A binder to this site on a bacterial TlpA family protein disulfide reductase has to satisfy two kinds of chemistry side by side. One helix presents an arginine and an aspartate, which are costly to bury without partners, while a neighboring helix end and loop offer hydrophobic side chains and exposed backbone. Here a nanobody is fitted to that surface. All structures are computed, and every binding outcome is a prediction from the modeled interface, with nothing measured.

Target sequence: MKRFWIIAVIAGLAYIAWSAFHFYTRPKVGESAPAFVLKDLSGREVAFPGEDPSPAIIHFWATWCGQCMSELISFNRFYDVYSNKGLKIFAISIDEEKQAVEAVMENMGFAFPVLLDSKGTASDLYRNVGVPETVIINSEGIIFERFVGAADWNSEKLHATIDTLFLRNGGKNVPEDKGTQGR

Starting nanobody, numbered sequentially along the chain: QVQLVETGGGLVQAGGSLRLSCAASGSTSSLKSMGWFRQAPGKEREFVATIFWIDGDTYYADSVKGRFTISRDNGKNMVYLQMHSLKPEDTAIYYCAAAKLMTTGNEGKYDYWGQGTQVTVSS

A model of the two together, with the target as the first chain:
């Protein structure tokens, strides 16, 4: 009786401590983005970071997530615009079943490639707290911005933010503003 | 397989209007987007406009925004390009294209292409 009660209290405290540790150790703006290797829908391994330095977006989603599904058309357009400009886009599904992801991708005709995180490996590294969640990473591998929830992927403000990642400073300091070229 | 046939090309004076049509036949239920590309003499083929089947959303190259309108019929068999305020630089062969993916300006993603129709804008 007393031993059972003590074990239950210790287990409860350990859970609270673990939850607090995971919350406070989330990769933050200004920190290096965790590396991972995941499989795409064809079973090929895809690594982040890639061989060459580049800006990247990590986007966590799931087929059962209503907010995720409501933004995927806008996200697909964003992919269509930026994928050939050197932005690496890692759309990571946390679905347990590959077939659910395959069905959505085929039925909708989305052009972005998908990585499977069925075991939660990348989710755990990023301390993902829900979906949709986005991590924007500069060419140095540093987290530039991180947010939870759906976005308007076609907004001018978001595109302007992404465009700054291709500057020499990778979105750190604003380049010198000279409205006109000096002679 | 899908076949695309463009019609409506021709000669028009600058400032004029023209409407291109693209008829799709065959296995059209797999299509997710249809659009228009154009190629002027001595230039690379460039994106003009695309429409998505799922939501009817439209996308345009900057050079034609506000002047061109892409539309479709309810049967998903016809796509139209309404061109207004035409300029001599709009002179090109206009190609209809269709894709099984939702894509816009990436011509490598388009699965089916028409033979093209000539549009000539005289000054």
């Amino acid at each position: 009786m007393k031993r059972f009660w003590i074990i239950a209290v210790i287990a409860g405290l350990a859970y609270i401590a673990w939850s607090a540790f995971h919350f406070y150790t989330r990769p933050k703006v200004g920190e290096s983005a965790p590396a991972f290797v995941l499989k795409d829908l064809s079973g090929r391994e895809v690594a982040f970071p890639g061989e060459d330095p580049s800006p990247a977006i990590i986007h966590f989603w799931a087929t059962w997530c209503g907010q995720c599904m409501s933004e995927l058309i806008s996200f697909n357009r964003f992919y269509d615009v930026y994928s050939n400009k050197g932005l690496k886009i890692f759309a990571i599904s946390i679905d347990e079943e590959k077939q659910a992801v395959e069905a959505v991708m085929e039925n909708m005709g989305f052009a972005f490639p998908v990585l499977l995180d069925s075991k939660g490996t990348a989710s755990d590294l990023y301390r993902n707290v829900g979906v949709p969640e986005t991590v924007i990473i500069n060419s140095e591998g540093i987290i530039f911005e991180r947010f939870v929830g759906a976005a308007d992927w076609n907004s001018e403000k978001l595109h302007a933010t992404i465009d700054t990642l291709f500057l020499r400073n990778g979105g750190k300091n604003v380049p010198e503003d000279k409205g006109t070229q000096g002679r | 397989q899908v076949q695309l046939v463009e019609t409506g090309g021709g000669l028009v004076q600058a400032g004029g209007s023209l409407r291109l049509s693209c008829a799709a036949s065959g296995s059209t239920s797999s299509l997710k987007s249809m659009g228009w590309f154009r190629q002027a003499p001595g230039k690379e083929r460039e994106f003009v406009a695309t429409i998505f089947w799922i939501d009817g959303d439209t996308y345009y190259a900057d050079s034609v925004k506000g002047r061109f309108t892409i539309s479709r019929d309810n049967g998903k068999n016809m796509v139209y390009l309404q061109m207004h305020s035409l300029k001599p630089e709009d002179t090109a062969i206009y190609y209809c294209a269709a894709a099984k993916l939702m894509t816009t300006g990436n011509e490598g993603k388009y699965d089916y292409w028409g033979q093209g129709t000539q549009v000539t804008v005289s000054s």

At the start, the binder's CDR3 spans both regions. Its Met102 makes backbone hydrogen bonds to target Asn76 and Gly109 and rests on target Phe110. Its Leu101 covers target Gly109 and Ala111, and its Thr103 and Thr104 hydrogen-bond to target Asp80. Binder Lys32 in CDR1 lies against target Met108 and Gly109, while Ile54 and Tyr59 in CDR2 meet target Met108 and Arg77, respectively. Each candidate is made from the running best, initially this design, and compared with it.

## Candidate 1: two tyrosines

The Lys32Tyr/Asp55Tyr variant is predicted to bind far worse. The changes replace the flexible lysine over target Met108 and Gly109 and an aspartate that grazes target Ile73. The rings may be hard to accommodate, but the variant cannot be placed reliably, so neither can be singled out.

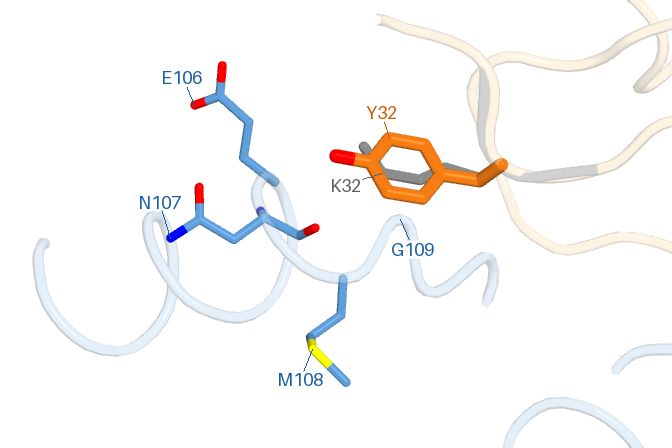
Lys32Tyr is laid onto the earlier design's pose near target Met108 and Gly109, with the old side chain gray, the new one orange and target residues blue. Only one of the repeated predictions is pictured each time, with dashes for its possible hydrogen bonds; the text counts only contacts that most of the models share.

## Candidate 2: tryptophan and arginine

Lys32Trp/Thr104Arg is expected to weaken binding greatly. Binder Thr104 holds target Asp80 through both backbone and side chain. Arginine complements that charge but may be too long for such a close partner; with no dependable pose, this remains a guess.

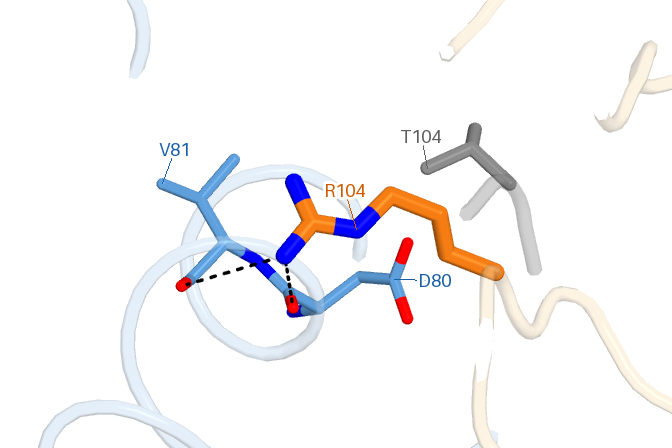
Thr104Arg is shown beside target Asp80 and Val81.

## Candidate 3: three nonpolar side chains

With Tyr59Met/Leu101Ile/Thr104Val, the modeled complex weakens sharply, and its geometry is uncertain. Valine lacks the hydroxyl that bonds to target Asp80, a plausible cost. However, the ring against target Arg77 goes too, and the side chain over target Gly109 and Ala111 changes shape.

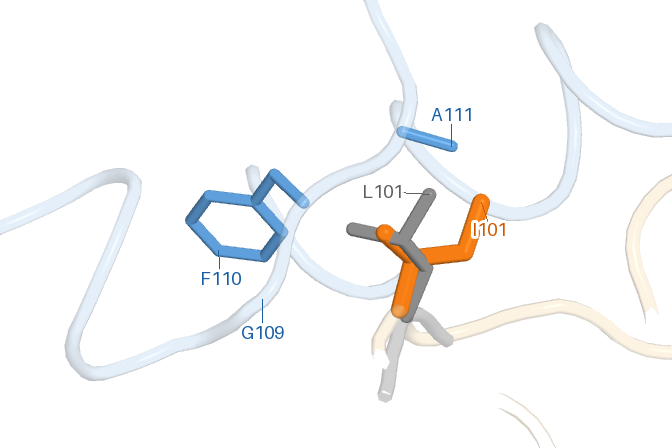
Leu101Ile is shown with target Gly109, Phe110 and Ala111.

## Candidate 4: a change in each loop

For Lys32Gln/Ile54Tyr/Thr103Val, the predicted effect on binding is unfavorable. Binder Tyr54 keeps target Met108 and adds Ile73, and binder Met102 also reaches Met108. But the glutamine only skims the surface the lysine lay against, and the valine gives up a hydrogen bond to target Asp80. Together the losses appear to outweigh the added packing.

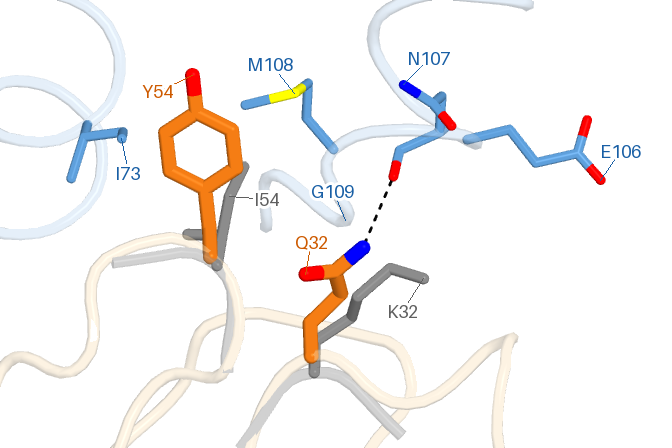
Lys32Gln and Ile54Tyr are shown among target Ile73, Asn107, Met108 and Gly109.

## Candidate 5: exchanging polarity in CDR2

The Ile54Thr/Asp55Ile variant is predicted to bind much worse. It puts a smaller, polar residue where isoleucine met target Met108 and removes a charge near target Ile73. No trustworthy arrangement emerges to explain the loss, and the starting design remains the running best.

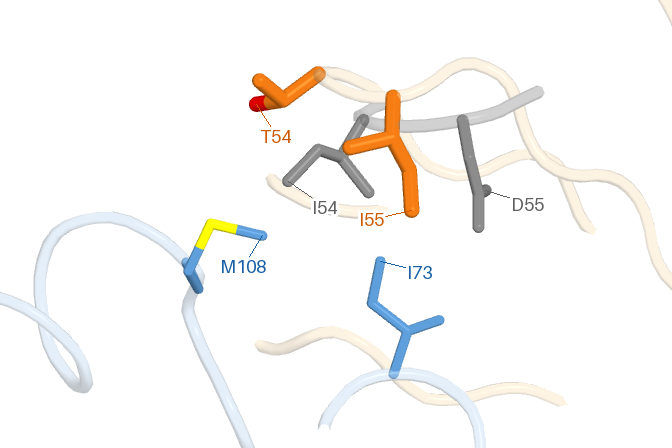
Ile54Thr and Asp55Ile are shown near target Ile73 and Met108.

## Candidate 6: a larger ring and a serine

Phe52Trp/Thr104Ser is expected to improve binding. Binder Phe52 has no consistent target contact, whereas tryptophan reaches target Asn76 and Arg77. Serine preserves both hydrogen bonds to target Asp80, and binder Ile54 gains contact with target Ile73. The larger ring offers a plausible explanation, though its effect is not separated from the serine's. Both changes are carried forward.

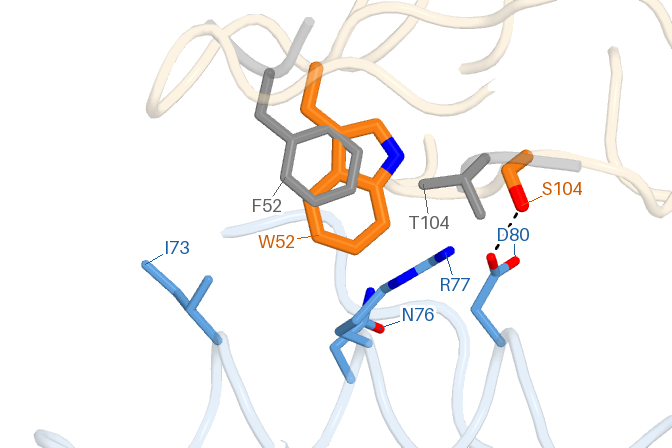
Phe52Trp and Thr104Ser are shown with target Ile73, Asn76, Arg77 and Asp80.

## Candidate 7: relocating an aromatic

Owing to Trp52Leu/Lys109Tyr, the complex is predicted to weaken. Binder Lys109 only brushes target Tyr79 and Ala111; tyrosine lies against both and hydrogen-bonds to Tyr79. Binder Met102 and Ser104 also pick up target Met108 and Arg77, respectively. Yet leucine loses the tryptophan's hold on the helix, which may matter more than these additions.

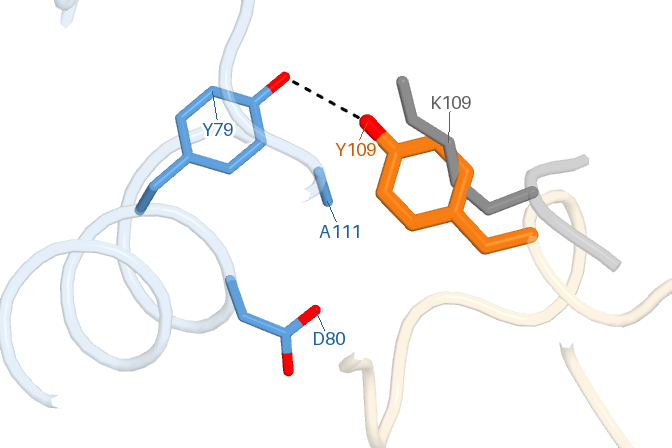
Lys109Tyr is shown beside target Tyr79, Asp80 and Ala111.

## Candidate 8: around the site

For Lys32Phe/Tyr59His/Gly105Asn, the binding prediction is neutral. Phenylalanine extends the lysine's footprint to target Asn107, so a ring can fit here. Histidine adds a hydrogen bond to target Arg77, and asparagine trades a glancing contact with target Asp80 for one with Asn84. These bring no clear net benefit, and none is kept.

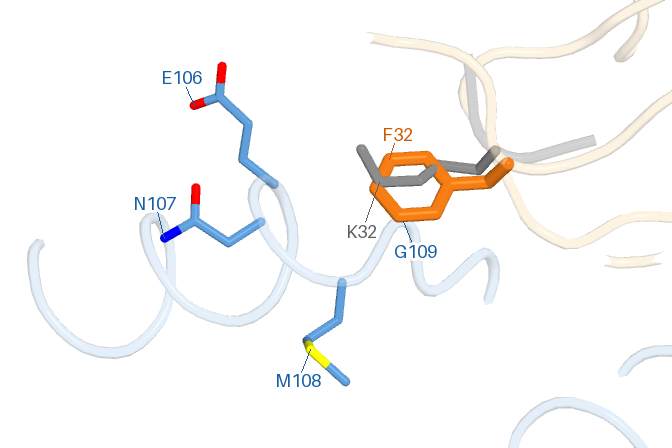
Lys32Phe is shown with target Asn107, Met108 and Gly109.

## Candidate 9: either side of the serine

The Thr103Ile/Gly105Asn variant is predicted to bind better. In the running best, binder Thr103 only grazes target Asp80, so its hydroxyl is probably expendable by now. Isoleucine lightly touches target Asp80 and Ala111, and asparagine again brushes target Asn84. Such faint contacts do not explain the gain, but both changes join the running best.

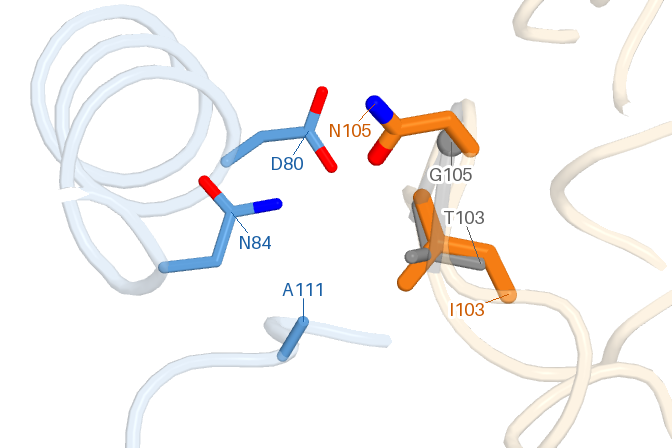
Thr103Ile and Gly105Asn are shown near target Asp80, Asn84 and Ala111.

## Candidate 10: two aspartates and a leucine

Asp55Ile/Asp57Gln/Leu101Asn is expected to weaken binding severely. In the running best, both binder aspartates form salt bridges with target Arg77. This candidate removes both charges and puts an amide where leucine covered target Gly109 and Ala111. Either could be costly, although no reliable pose shows what happens.

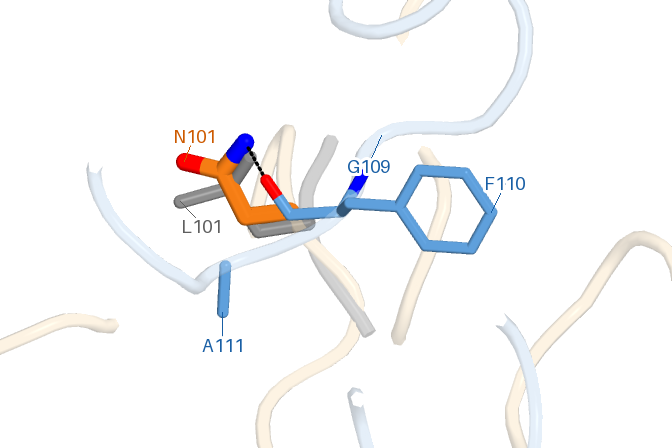
Leu101Asn is shown with target Gly109, Phe110 and Ala111.

## Candidate 11: proline and valine

With Asp55Pro/Leu101Val, the modeled complex stays about as strong as before. Proline trades a salt bridge to target Arg77 for packing against target Ile73, while valine adds target Phe110 to the leucine's contacts. Binder Ile103 gains target Tyr79, and binder Asn105 hydrogen-bonds to target Asn84. Against that, binder Lys32, Trp52 and Ile54 lose target Met108, Asn76 and Ile73, respectively. The exchanges seem to cancel, and the running best stands.

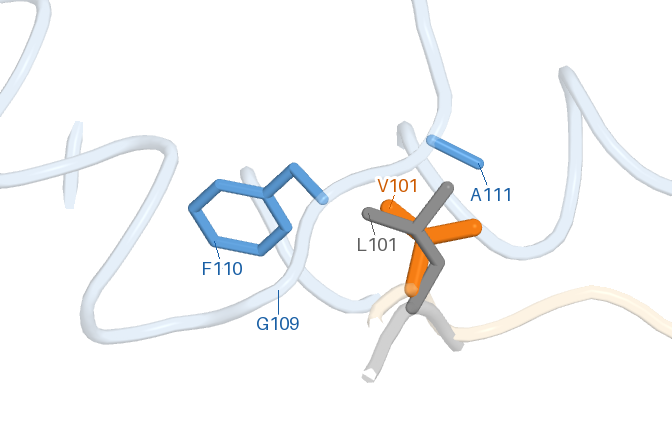
Leu101Val is shown beside target Gly109, Phe110 and Ala111.

## Candidate 12: proline, valine and arginine

For Asp55Pro/Leu101Val/Lys109Arg, the predicted effect is favorable. Proline and valine make the contacts just described, and CDR2 again sheds some others. Where binder Lys109 has no stable partner, arginine hydrogen-bonds to the backbone of target Ala111. Only this change distinguishes the candidate from the previous one, so it earns the credit in this setting, probably because its longer side chain brings a donor within reach of the backbone. All three changes are carried forward.

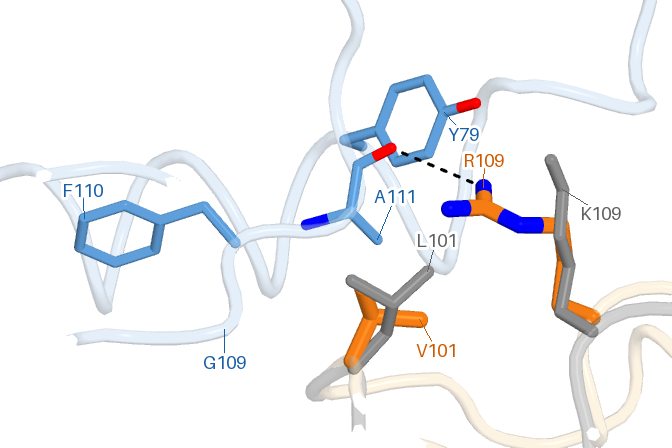
Leu101Val and Lys109Arg are shown with target Tyr79, Gly109, Phe110 and Ala111.

## Candidate 13: reshaping the packing

The Trp52Tyr/Pro55Leu/Met102Val variant is predicted to bind far worse. Tyrosine only skims target Arg77 and Asp80, where the tryptophan now rests, and leucine scarcely reaches target Ile73. Valine keeps the methionine's backbone hydrogen bonds but sits against target Gly109 instead of Asn76 and Phe110. Despite some new packing elsewhere, binder Asp57 loses its salt bridge and binder Val101 loses target Phe110. Backbone bonding alone appears insufficient.

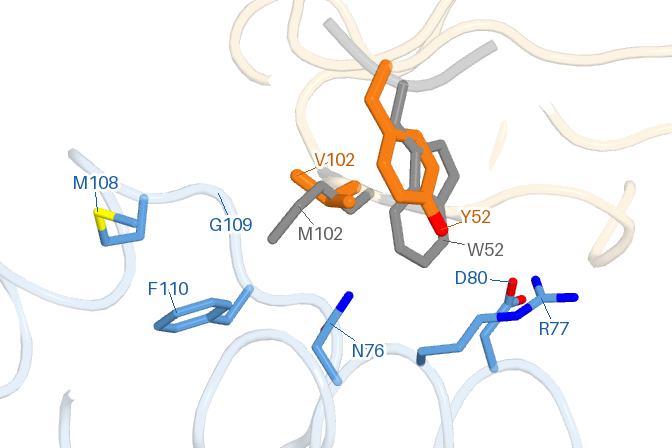
Trp52Tyr and Met102Val are shown among target Asn76, Arg77, Asp80, Gly109 and Phe110.

## Candidate 14: methionine and alanine

Pro55Met/Val101Ala is expected to weaken binding greatly. Methionine retains the contact with target Ile73, but alanine reaches only target Ala111, abandoning Gly109 and Phe110. Binder Trp52 and Ile54 regain target Asn76 and Met108, respectively. Poorer coverage of the target loop is a likely cost, though losing proline's rigidity could also matter.

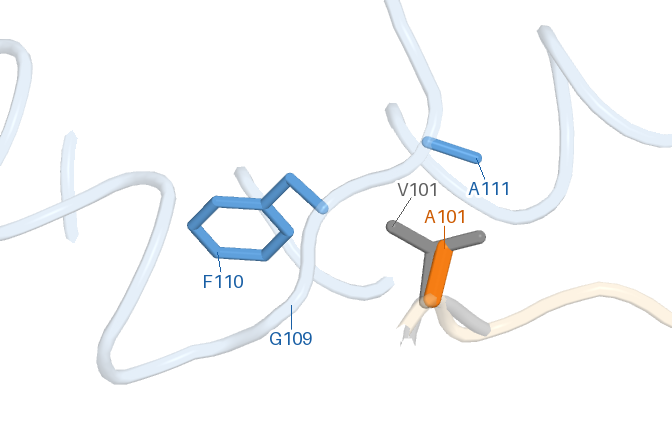
Val101Ala is shown with target Gly109, Phe110 and Ala111.

## Candidate 15: neutral polar residues in CDR2

Owing to Pro55Asn/Asp57Thr, the complex is predicted to weaken sharply. The changes remove the proline against target Ile73 and the remaining carboxylate paired with target Arg77. An unpaired arginine would fit the result, but the variant's position is too uncertain to confirm it.

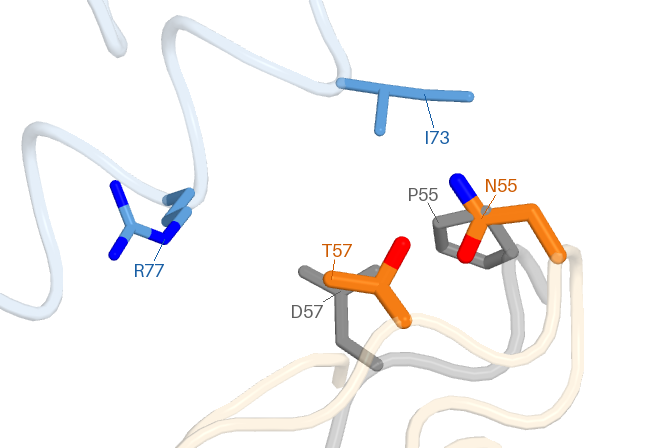
Pro55Asn and Asp57Thr are shown near target Ile73 and Arg77.

## Candidate 16: moving charges

For Lys32Leu/Asp57Glu/Ser104Arg, the binding prediction is strongly unfavorable. Leucine cannot supply the hydrogen bond that binder Lys32 now makes to the backbone of target Asn107. Glutamate lengthens the partner of target Arg77, and the new arginine replaces the hydroxyl at target Asp80. Without a settled pose, these possible costs remain inferences.

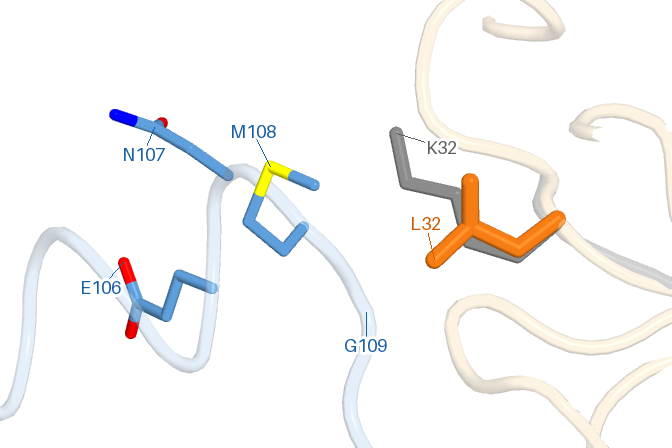
Lys32Leu is laid onto the earlier design's pose beside target Asn107, Met108 and Gly109.

## What the target wants

The overall best is candidate 12, carrying Phe52Trp/Asp55Pro/Leu101Val/Thr103Ile/Thr104Ser/Gly105Asn/Lys109Arg. It is predicted to bind far better than the start, with a confidently modeled interface.

Final sequence: QVQLVETGGGLVQAGGSLRLSCAASGSTSSLKSMGWFRQAPGKEREFVATIWWIPGDTYYADSVKGRFTISRDNGKNMVYLQMHSLKPEDTAIYYCAAAKVMISNNEGRYDYWGQGTQVTVSS

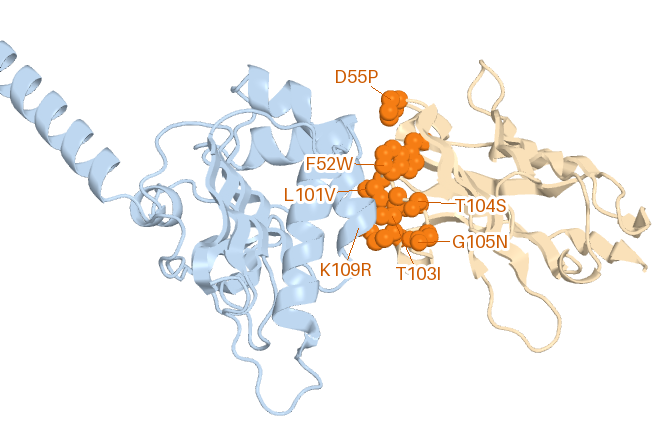
The whole final complex shows the target in pale blue and the binder in pale orange, with side chains that differ from the start as orange spheres.

The predictions favor a CDR3 that combines backbone hydrogen bonds with hydrophobic packing: methionine at binder position 102 against target Asn76, Gly109 and Phe110, and valine or leucine at binder 101 over the adjacent loop. They favor a small hydroxyl residue at binder 104 for target Asp80, and arginine at binder 109 for the backbone of target Ala111. Binder Ile103 and Asn105 help as a pair, for unclear reasons.

In CDR2, the preferred pattern is tryptophan at 52 against the target helix, aspartate at 57 for target Arg77, and either aspartate or proline at 55. In CDR1, Lys32 supplies both packing and a bond to target backbone, although phenylalanine is tolerated in one combination.

The predictions argue against removing the acidic partners of target Arg77, shrinking binder residues 52 or 102, putting alanine or asparagine at binder 101, or giving up the hydroxyl at binder 104. Each warning comes from changes made in combination, so it is an inference about that position.